The antibody Fv studied here covers a patch of SdhE, an FAD assembly factor from Alphaproteobacteria. The patch consists of a loop, the helices beside it and the C-terminal tail, and it mixes charged side chains with aromatic and aliphatic ones.

Target sequence: MTLDHMRLPGNRQAGGKMEEHEERLRKLRMRSWRRGIKEMDLILGPFSDSEIEAMSPADLDLYEVLLNENDQDLYPWITARFSGNHPGPEQFSALLDRVADFARDRLAKKN

Starting design: VH: QVQLQESGPGLVAPSQSLSITCTVSGFSLSKSTVNWVRQPPGKGLEWLGMILTLGLTIYNSALKSRLSISKDNSKSQVFLKMNSLHTDDTARYYCARINGADMDYWGQGTTVTVSS VL: DIVLTQSPASLSASVGETVTITCRASGNINYQLAWYQQKQGKSPQLLVYYADELYDGVPSRFSGSGSGTQYSLKINSLQPDDFGSYYCQHDYLDDTFGGGTKLEIK

A model of the two together, with the target as the first chain:
Amino acid sequence: MTLDHMRLPGNRQAGGKMEEHEERLRKLRMRSWRRGIKEMDLILGPFSDSEIEAMSPADLDLYEVLLNENDQDLYPWITARFSGNHPGPEQFSALLDRVADFARDRLAKKN
Amino acid sequence: QVQLQESGPGLVAPSQSLSITCTVSGFSLSKSTVNWVRQPPGKGLEWLGMILTLGLTIYNSALKSRLSISKDNSKSQVFLKMNSLHTDDTARYYCARINGADMDYWGQGTTVTVSS
Amino acid sequence: DIVLTQSPASLSASVGETVTITCRASGNINYQLAWYQQKQGKSPQLLVYYADELYDGVPSRFSGSGSGTQYSLKINSLQPDDFGSYYCQHDYLDDTFGGGTKLEIK
């Protein structure tokens, strides 16, 4: 699945930084929701809807890099944190903690 | 070719349990999510729950206390169990796959009648 | 839990007309909405996913739109084969269906 399937809002003339930023957020939300397994959709999708708008530029860049990782790696990195283990690359450790904290309560209520 | 087929008991008495098996072919359960959906006669679709690729289960909250979904990847089978049946549980029961898009392949369904 | 309210519950239309069916969510579902068609006696068939993506093989006279809590399915130039029931469904953690819209030939 590619980003070219994402629907964008209407015409944007010389868009300011705000319009370019909003378009980036929309694309990142799409990438968060369109994963390879449904588990990751349900972890990253709602996280992106709630959390990425307020991220610093540096954190948003790191989030974008995280989205390039395979779901087969992301899923155990995130879900191991539900049990107090913190696997995965050190560069993502704080971000993975944040994603896991967000997902833990939501998934526990539905399981 | 992708195929799902439900197999159930047909007629079940109230207060008993319902067990339905969804047998799949043409895809791997280890790479797909399977949903259970039912439809009472003349009524709309009601989502029951799903079992995700890696085995996480999510249920319709109104029915959660009576539902159990499990699977056996090696047998290509997904199982639905519903306890404490009522006549209102009379419906056609479907299994449906998610892979990439939403529920793109559905079984033809099996009718379960709950009657004394 | 997010509830979907679908309207109208039933609709009569003639071949060649354009119709719109709506689906309102009780909370923001951010494009996580699909549309299904069910013909009498048949299993449901996926039409649209992610609010506006046509499933492979679905005619382009079908289109989905919307955002946030408000979504629509539009069917241009109705054909005889389009009559039946239509359901919306969200994917926002649980997979709840709307109540359905029955589309009948006038």

Residues are numbered sequentially along each chain. Binder residues are labelled heavy or light, and unlabelled residues belong to the target. Initially, heavy CDR-H2 lies over I37, K38, E39 and Y75, while the light chain meets W33, R34, P46 and D49. Both chains reach K110. All structures and binding effects come from model predictions, and experiments might show otherwise.

## Design 1: heavy L56→T, light N30→V

Heavy L56 in CDR-H2 rests against N111, and light N30 in CDR-L1 hydrogen-bonds to D49. Replacing them with threonine and valine is predicted to be strongly deleterious. No reliable binding mode emerges, so the starting sequence remains the working design. Valine cannot keep the hydrogen bond and threonine offers less nonpolar surface than leucine, so either could be responsible.

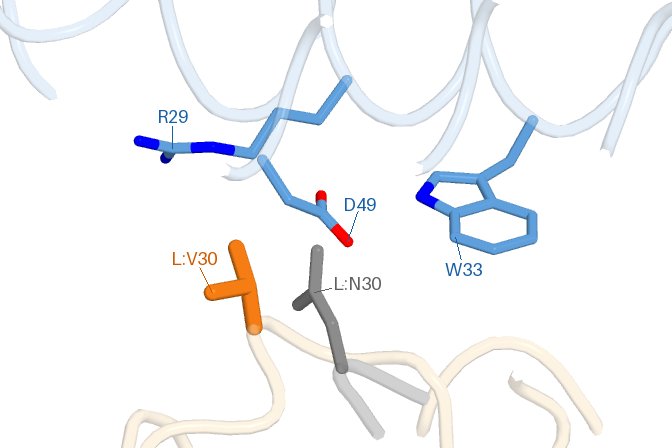
Light N30→V near R29, W33 and D49, with the old side chain gray, the new one orange and target residues blue. Here and below, any dashes link polar atoms that lie close in one sampled model; the description keeps to bonds found in a majority of the models.

## Design 2: heavy T53→R

Heavy T53 in CDR-H2 touches I37, and its backbone hydrogen-bonds to E39. With arginine here, the modelled interaction gets weaker, and threonine stays. Arginine lies against E39 without forming a salt bridge, and both original contacts disappear, as do the light chain's salt bridges to K110 and R34. The long side chain probably disturbs how the loop sits.

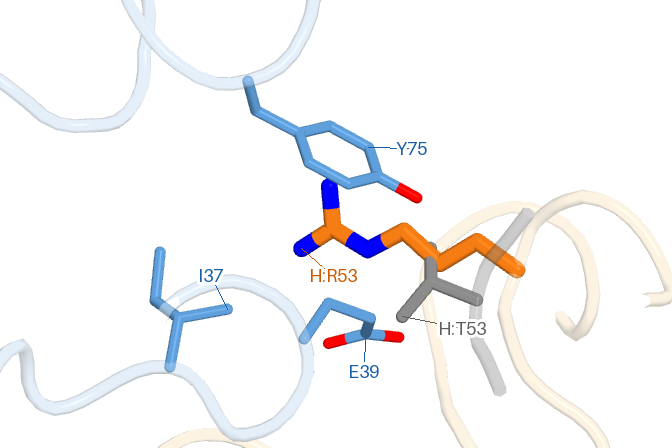
Heavy T53→R with I37, E39 and Y75, the old binder superimposed on the new pose.

## Design 3: heavy L54→F

Heavy L54 in CDR-H2 contacts I37, E39 and Y75, with a backbone hydrogen bond to E39. Phenylalanine is predicted to be neutral and is not adopted. It retains that bond and the contacts with I37 and Y75, suggesting that the site has room for a ring but gains little from one.

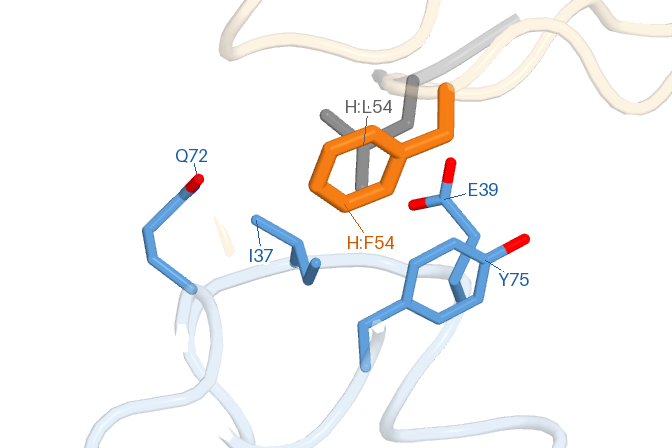
Heavy L54→F beside I37, E39, Q72 and Y75.

## Design 4: heavy L52→E

Heavy L52 in CDR-H2 lies against K38 and E39. Glutamate in its place is expected to hurt badly, and leucine is retained. The model cannot place this variant with confidence. A carboxylate might pair with K38, but it would also be partly buried beside the negative E39, which plausibly costs more.

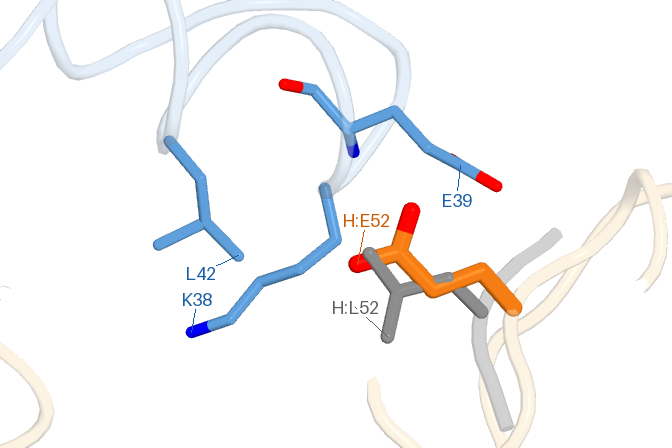
Heavy L52→E near K38, E39 and L42, the variant superimposed on the earlier design's pose.

## Design 5: light N30→L

Light N30, the hydrogen-bond partner of D49, now becomes leucine with no accompanying change. The modelled interaction gets much weaker, leaving the working design as it is. Again there is no dependable pose. Like valine, leucine offers the carboxylate no donor, so the starting arrangement seems to need a polar residue here.

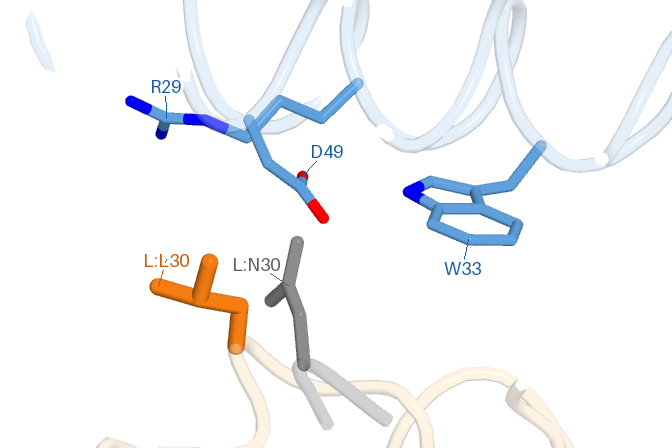
Light N30→L beside R29, W33 and D49.

## Design 6: heavy T53→Y, light Y92→L

Heavy T53, next to I37 and E39, becomes tyrosine. Light Y92 in CDR-L3, which contacts W33 and P46 and hydrogen-bonds to D49, becomes leucine. The pair is predicted to be strongly deleterious and is dropped. With no trustworthy structure to inspect, crowding at heavy 53 and loss of the ring and hydroxyl at light 92 are both possible causes.

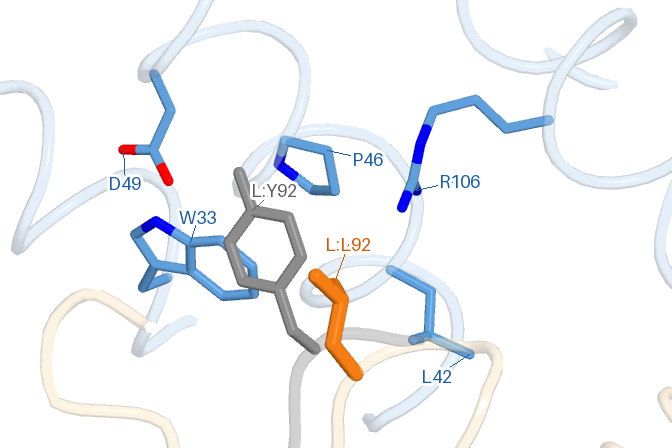
Light Y92→L among W33, L42, P46, D49 and R106.

## Design 7: heavy L52→M, heavy G100→D

Methionine replaces heavy L52 against K38 and E39, and aspartate replaces heavy G100, a CDR-H3 residue with no consistent target contact. Together they are expected to hurt, and neither is kept. Methionine additionally reaches L42, while aspartate finds no steady partner and light Y92 loses its bond to D49. Aspartate may restrict a loop that glycine leaves flexible, though the two effects cannot be separated.

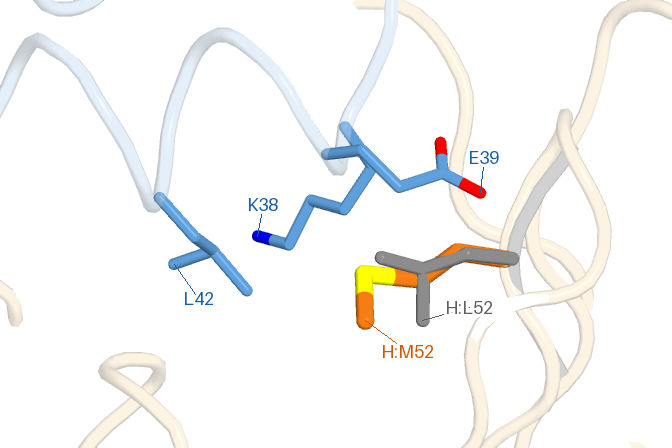
Heavy L52→M with K38, E39 and L42.

## Design 8: heavy L54→I, heavy L56→I

Heavy L54 sits on I37, E39 and Y75, and heavy L56 on N111. When both become isoleucine, the modelled interaction gets much stronger, and this becomes the working design.

Heavy I54 now meets Y75, T79 and F82, and heavy I56 meets F82 and L107. Branching closer to the backbone apparently helps the loop fit this largely hydrophobic helical surface, although neither replacement can be credited alone. Heavy T53 gains a hydrogen bond to Y75, and light Y50 one to the G36 backbone. Light N30 loses its bond to D49, showing that a contact useful in one arrangement can be dispensable in another.

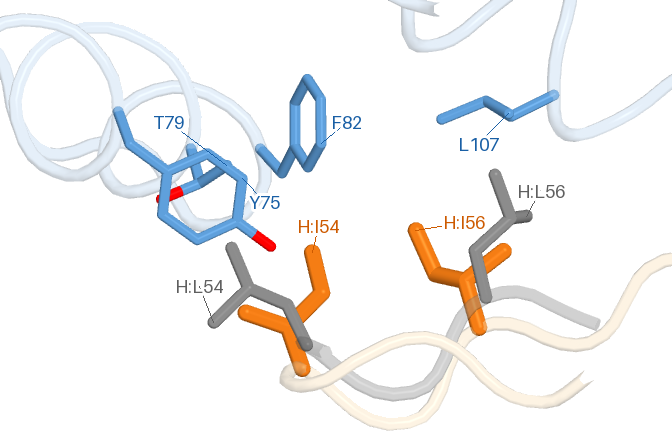
Heavy L54→I and L56→I with Y75, T79, F82 and L107, the old binder superimposed on the new pose.

## Design 9: light E53→W, light L93→S

Light E53 in CDR-L2 forms a salt bridge with R34. Light L93 in CDR-L3 touches P46 and bonds to K110 through its backbone. Tryptophan and serine at these positions are predicted to be neutral together and are not carried forward. Tryptophan only grazes R34, while serine preserves the backbone bond. New contacts from heavy A101 to G36 and light Y31 to R34 may offset the losses.

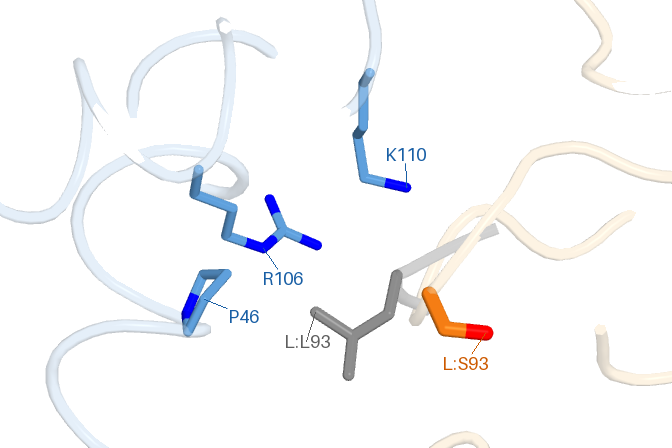
Light L93→S near P46, R106 and K110.

## Design 10: heavy I98→R, heavy N99→W

In CDR-H3, heavy I98 leans on K38, while heavy N99 has no lasting target contact. Changing them to arginine and tryptophan is expected to hurt severely, so both are discarded. The binding mode becomes uncertain. Arginine could repel K38, and the bulky tryptophan could distort the loop.

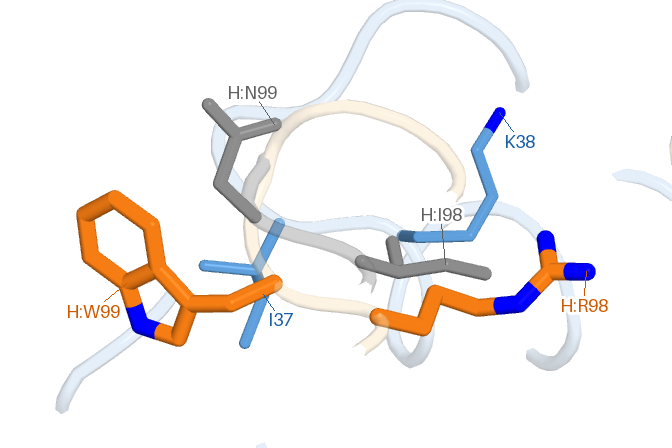
Heavy I98→R and N99→W near I37 and K38.

## Design 11: heavy I56→W, light Y31→N

Heavy I56, against F82 and L107, becomes tryptophan, and light Y31 in CDR-L1, against M30, becomes asparagine. The modelled interaction weakens, and the working design stands. Tryptophan keeps both partners and adds R104, but asparagine makes no steady contact and heavy Y59 leaves N111. Any gain from the larger ring may be outweighed by poorer fit or the missing tyrosine.

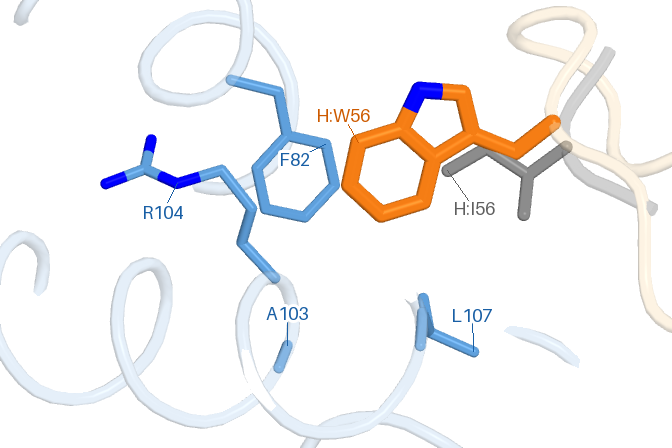
Heavy I56→W among F82, A103, R104 and L107.

## Design 12: heavy I58→F, light Y50→W

Heavy I58 in CDR-H2 contacts L107 and K110. Light Y50 in CDR-L2 lies along R34, G36 and D41, hydrogen-bonding to each. Phenylalanine and tryptophan, respectively, are predicted to be strongly deleterious and are not retained. Phenylalanine keeps the same neighbours, and tryptophan still bonds to R34 and D41 but loses G36. Hydrogen bonds from heavy T57 and light L93 to the tail also vanish, suggesting that the added bulk unsettles the fit.

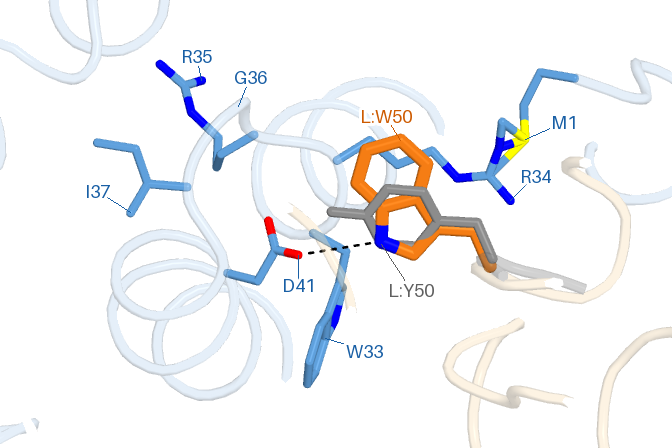
Light Y50→W with target residues W33 through I37 and D41.

## Design 13: heavy G100→N, light L93→I

Heavy G100 just brushes G36, I37 and K38, while light L93 contacts P46 and K110. With asparagine and isoleucine in their places, the modelled interaction is far weaker, and the pair is set aside. The binder shifts, and both new residues make only marginal contact. Heavy I54 loses T79, and heavy I56 loses F82 and L107. A side chain at heavy 100 may crowd the target loop, but light I93 could also contribute.

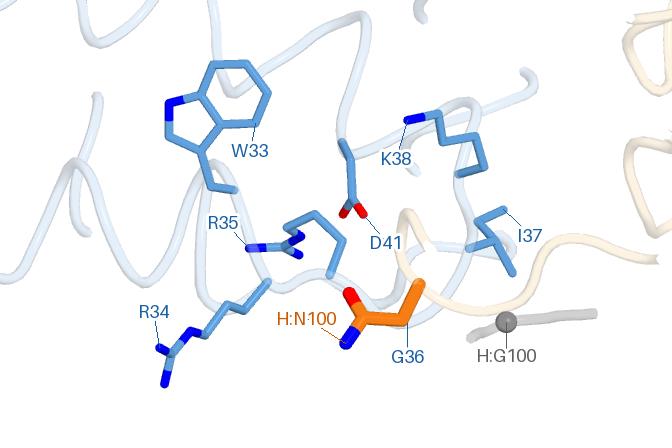
Heavy G100→N beside target residues W33 through K38 and D41.

## Design 14: light D94→Q

Light D94 in CDR-L3 now makes only glancing contact with K110. Glutamine here is expected to hurt, so aspartate stays. The new residue is similarly peripheral, while contacts from heavy Y59 to N111 and light L93 to P46 disappear. Direct contacts explain little, but the negative charge may attract the lysine-rich tail from a distance.

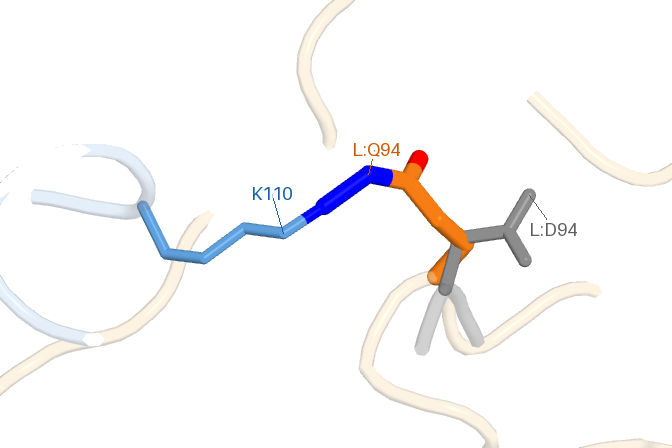
Light D94→Q near K110.

## Design 15: heavy I56→L, heavy T57→D

Heavy I56, on F82 and L107, returns to leucine, and heavy T57 in CDR-H2, hydrogen-bonded to N111, becomes aspartate. This combination is predicted to be deleterious and is not adopted. Aspartate preserves the bonding to N111, but leucine loses F82. That hints at a role for isoleucine's shape, although a negative charge near the target's terminal carboxylate could also be unfavorable.

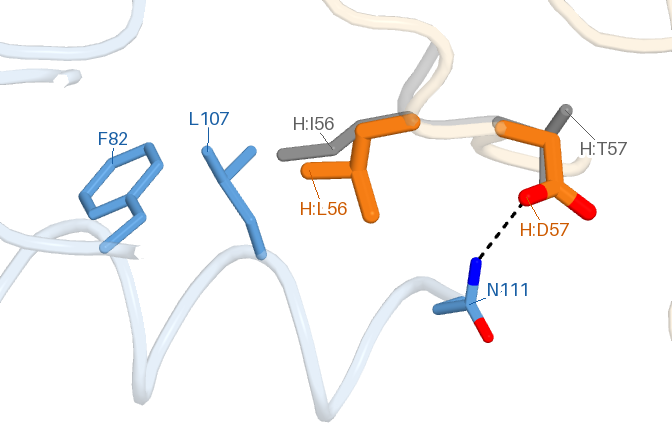
Heavy I56→L and T57→D with F82, L107 and N111.

## Design 16: light Y50→R, light Y92→F

Arginine replaces light Y50 along R34, G36 and D41. Phenylalanine replaces light Y92, which touches W33 and hydrogen-bonds to D49. The modelled interaction gets weaker, and both tyrosines stay. Arginine forms a salt bridge with D41 but loses G36, while phenylalanine spreads over W33, L42, P46 and R106 without bonding to D49. Heavy-chain contacts with the tail also lapse, so the new interactions apparently fail to repay the losses.

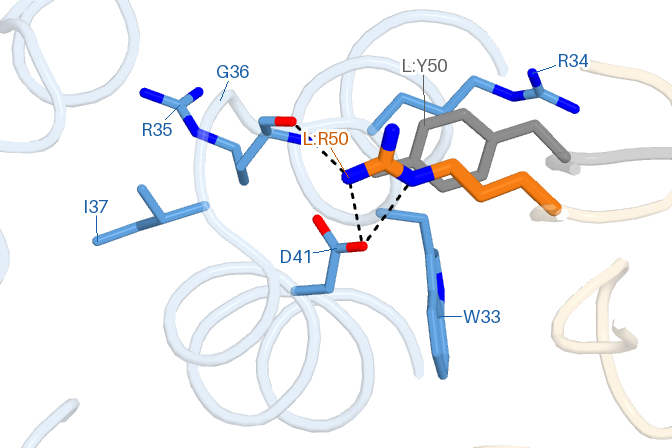
Light Y50→R with target residues W33 through I37 and D41.

## Design 17: heavy T57→K, light Q32→R

Heavy T57, bonded to N111, becomes lysine, and light Q32 in CDR-L1, resting on W33, becomes arginine. The pair is predicted to be beneficial and enters the working design. Arginine keeps the W33 contact, hydrogen-bonds to its backbone and forms a salt bridge with D41, this time with light Y50 still present. Lysine only skims K110 and N111. Arginine therefore looks the likelier contributor, though neither is tested alone.

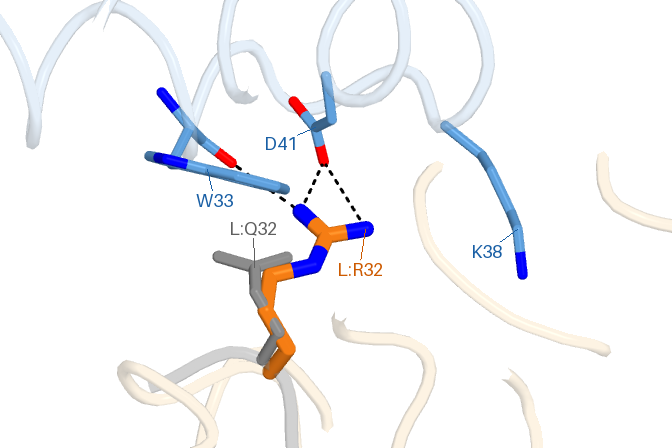
Light Q32→R with W33, K38 and D41.

## Design 18: light L93→Y

In the working design, light L93 holds the target only through a backbone hydrogen bond to K110. Tyrosine is expected to help, and it is kept. It preserves that bond, lies against W33, P46 and R106, and hydrogen-bonds to D49. Its ring probably fills space that leucine leaves unused while carrying a hydroxyl to the carboxylate, a combination that neither serine nor isoleucine offers.

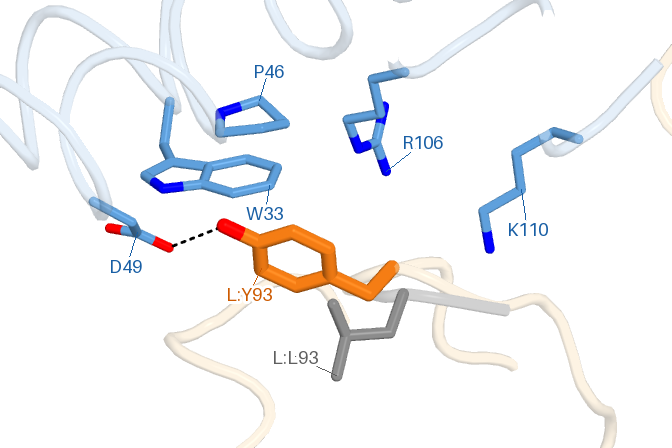
Light L93→Y among W33, P46, D49, R106 and K110.

## What the target asks of a binder

Design 18 is the best overall, with a confidently modelled interface and predicted binding far stronger than at the start. It carries heavy L54→I, L56→I and T57→K, with light Q32→R and L93→Y.

Final design: VH: QVQLQESGPGLVAPSQSLSITCTVSGFSLSKSTVNWVRQPPGKGLEWLGMILTIGIKIYNSALKSRLSISKDNSKSQVFLKMNSLHTDDTARYYCARINGADMDYWGQGTTVTVSS VL: DIVLTQSPASLSASVGETVTITCRASGNINYRLAWYQQKQGKSPQLLVYYADELYDGVPSRFSGSGSGTQYSLKINSLQPDDFGSYYCQHDYYDDTFGGGTKLEIK

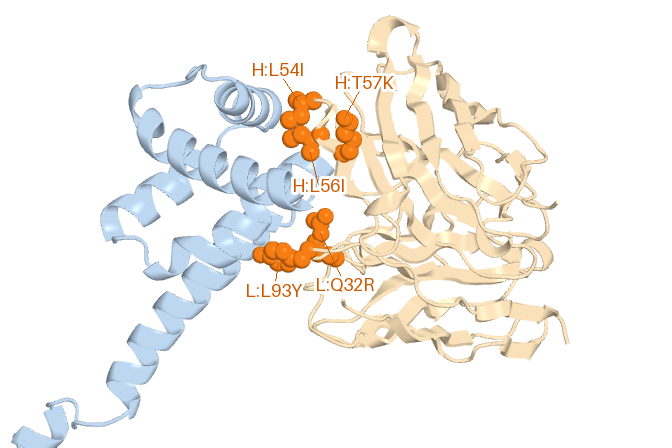
The whole final complex, with the target pale blue, the binder pale orange and side chains that differ from the start as orange spheres.

The predictions favor compact hydrophobic residues on the surface formed by Y75, T79, F82 and L107, best supplied here by isoleucine at heavy 54 and 56. Beside them, they favor leucine at heavy 52 and a small polar threonine at heavy 53, which hydrogen-bonds to E39 and Y75. Heavy I58 rests on K110, and heavy I98 on K38.

On the light chain, the predictions favor side chains that both pack and hydrogen-bond: arginine at 32 for W33 and D41, tyrosine at 50 along the target loop, and tyrosines at 92 and 93 for W33 and D49. Acidic residues complement the target's positive charges, with light D52 and E53 pairing with R34, light D91 and D95 with K38, and light D94 worth keeping.

The predictions disfavor glutamate at heavy 52, large residues at heavy 53 and, in the starting arrangement, hydrophobic residues at light 30. Evidence from paired replacements, which is less certain, also argues against enlarging heavy 58, 98 or 99, giving heavy G100 a side chain, or replacing light Y50 or Y92.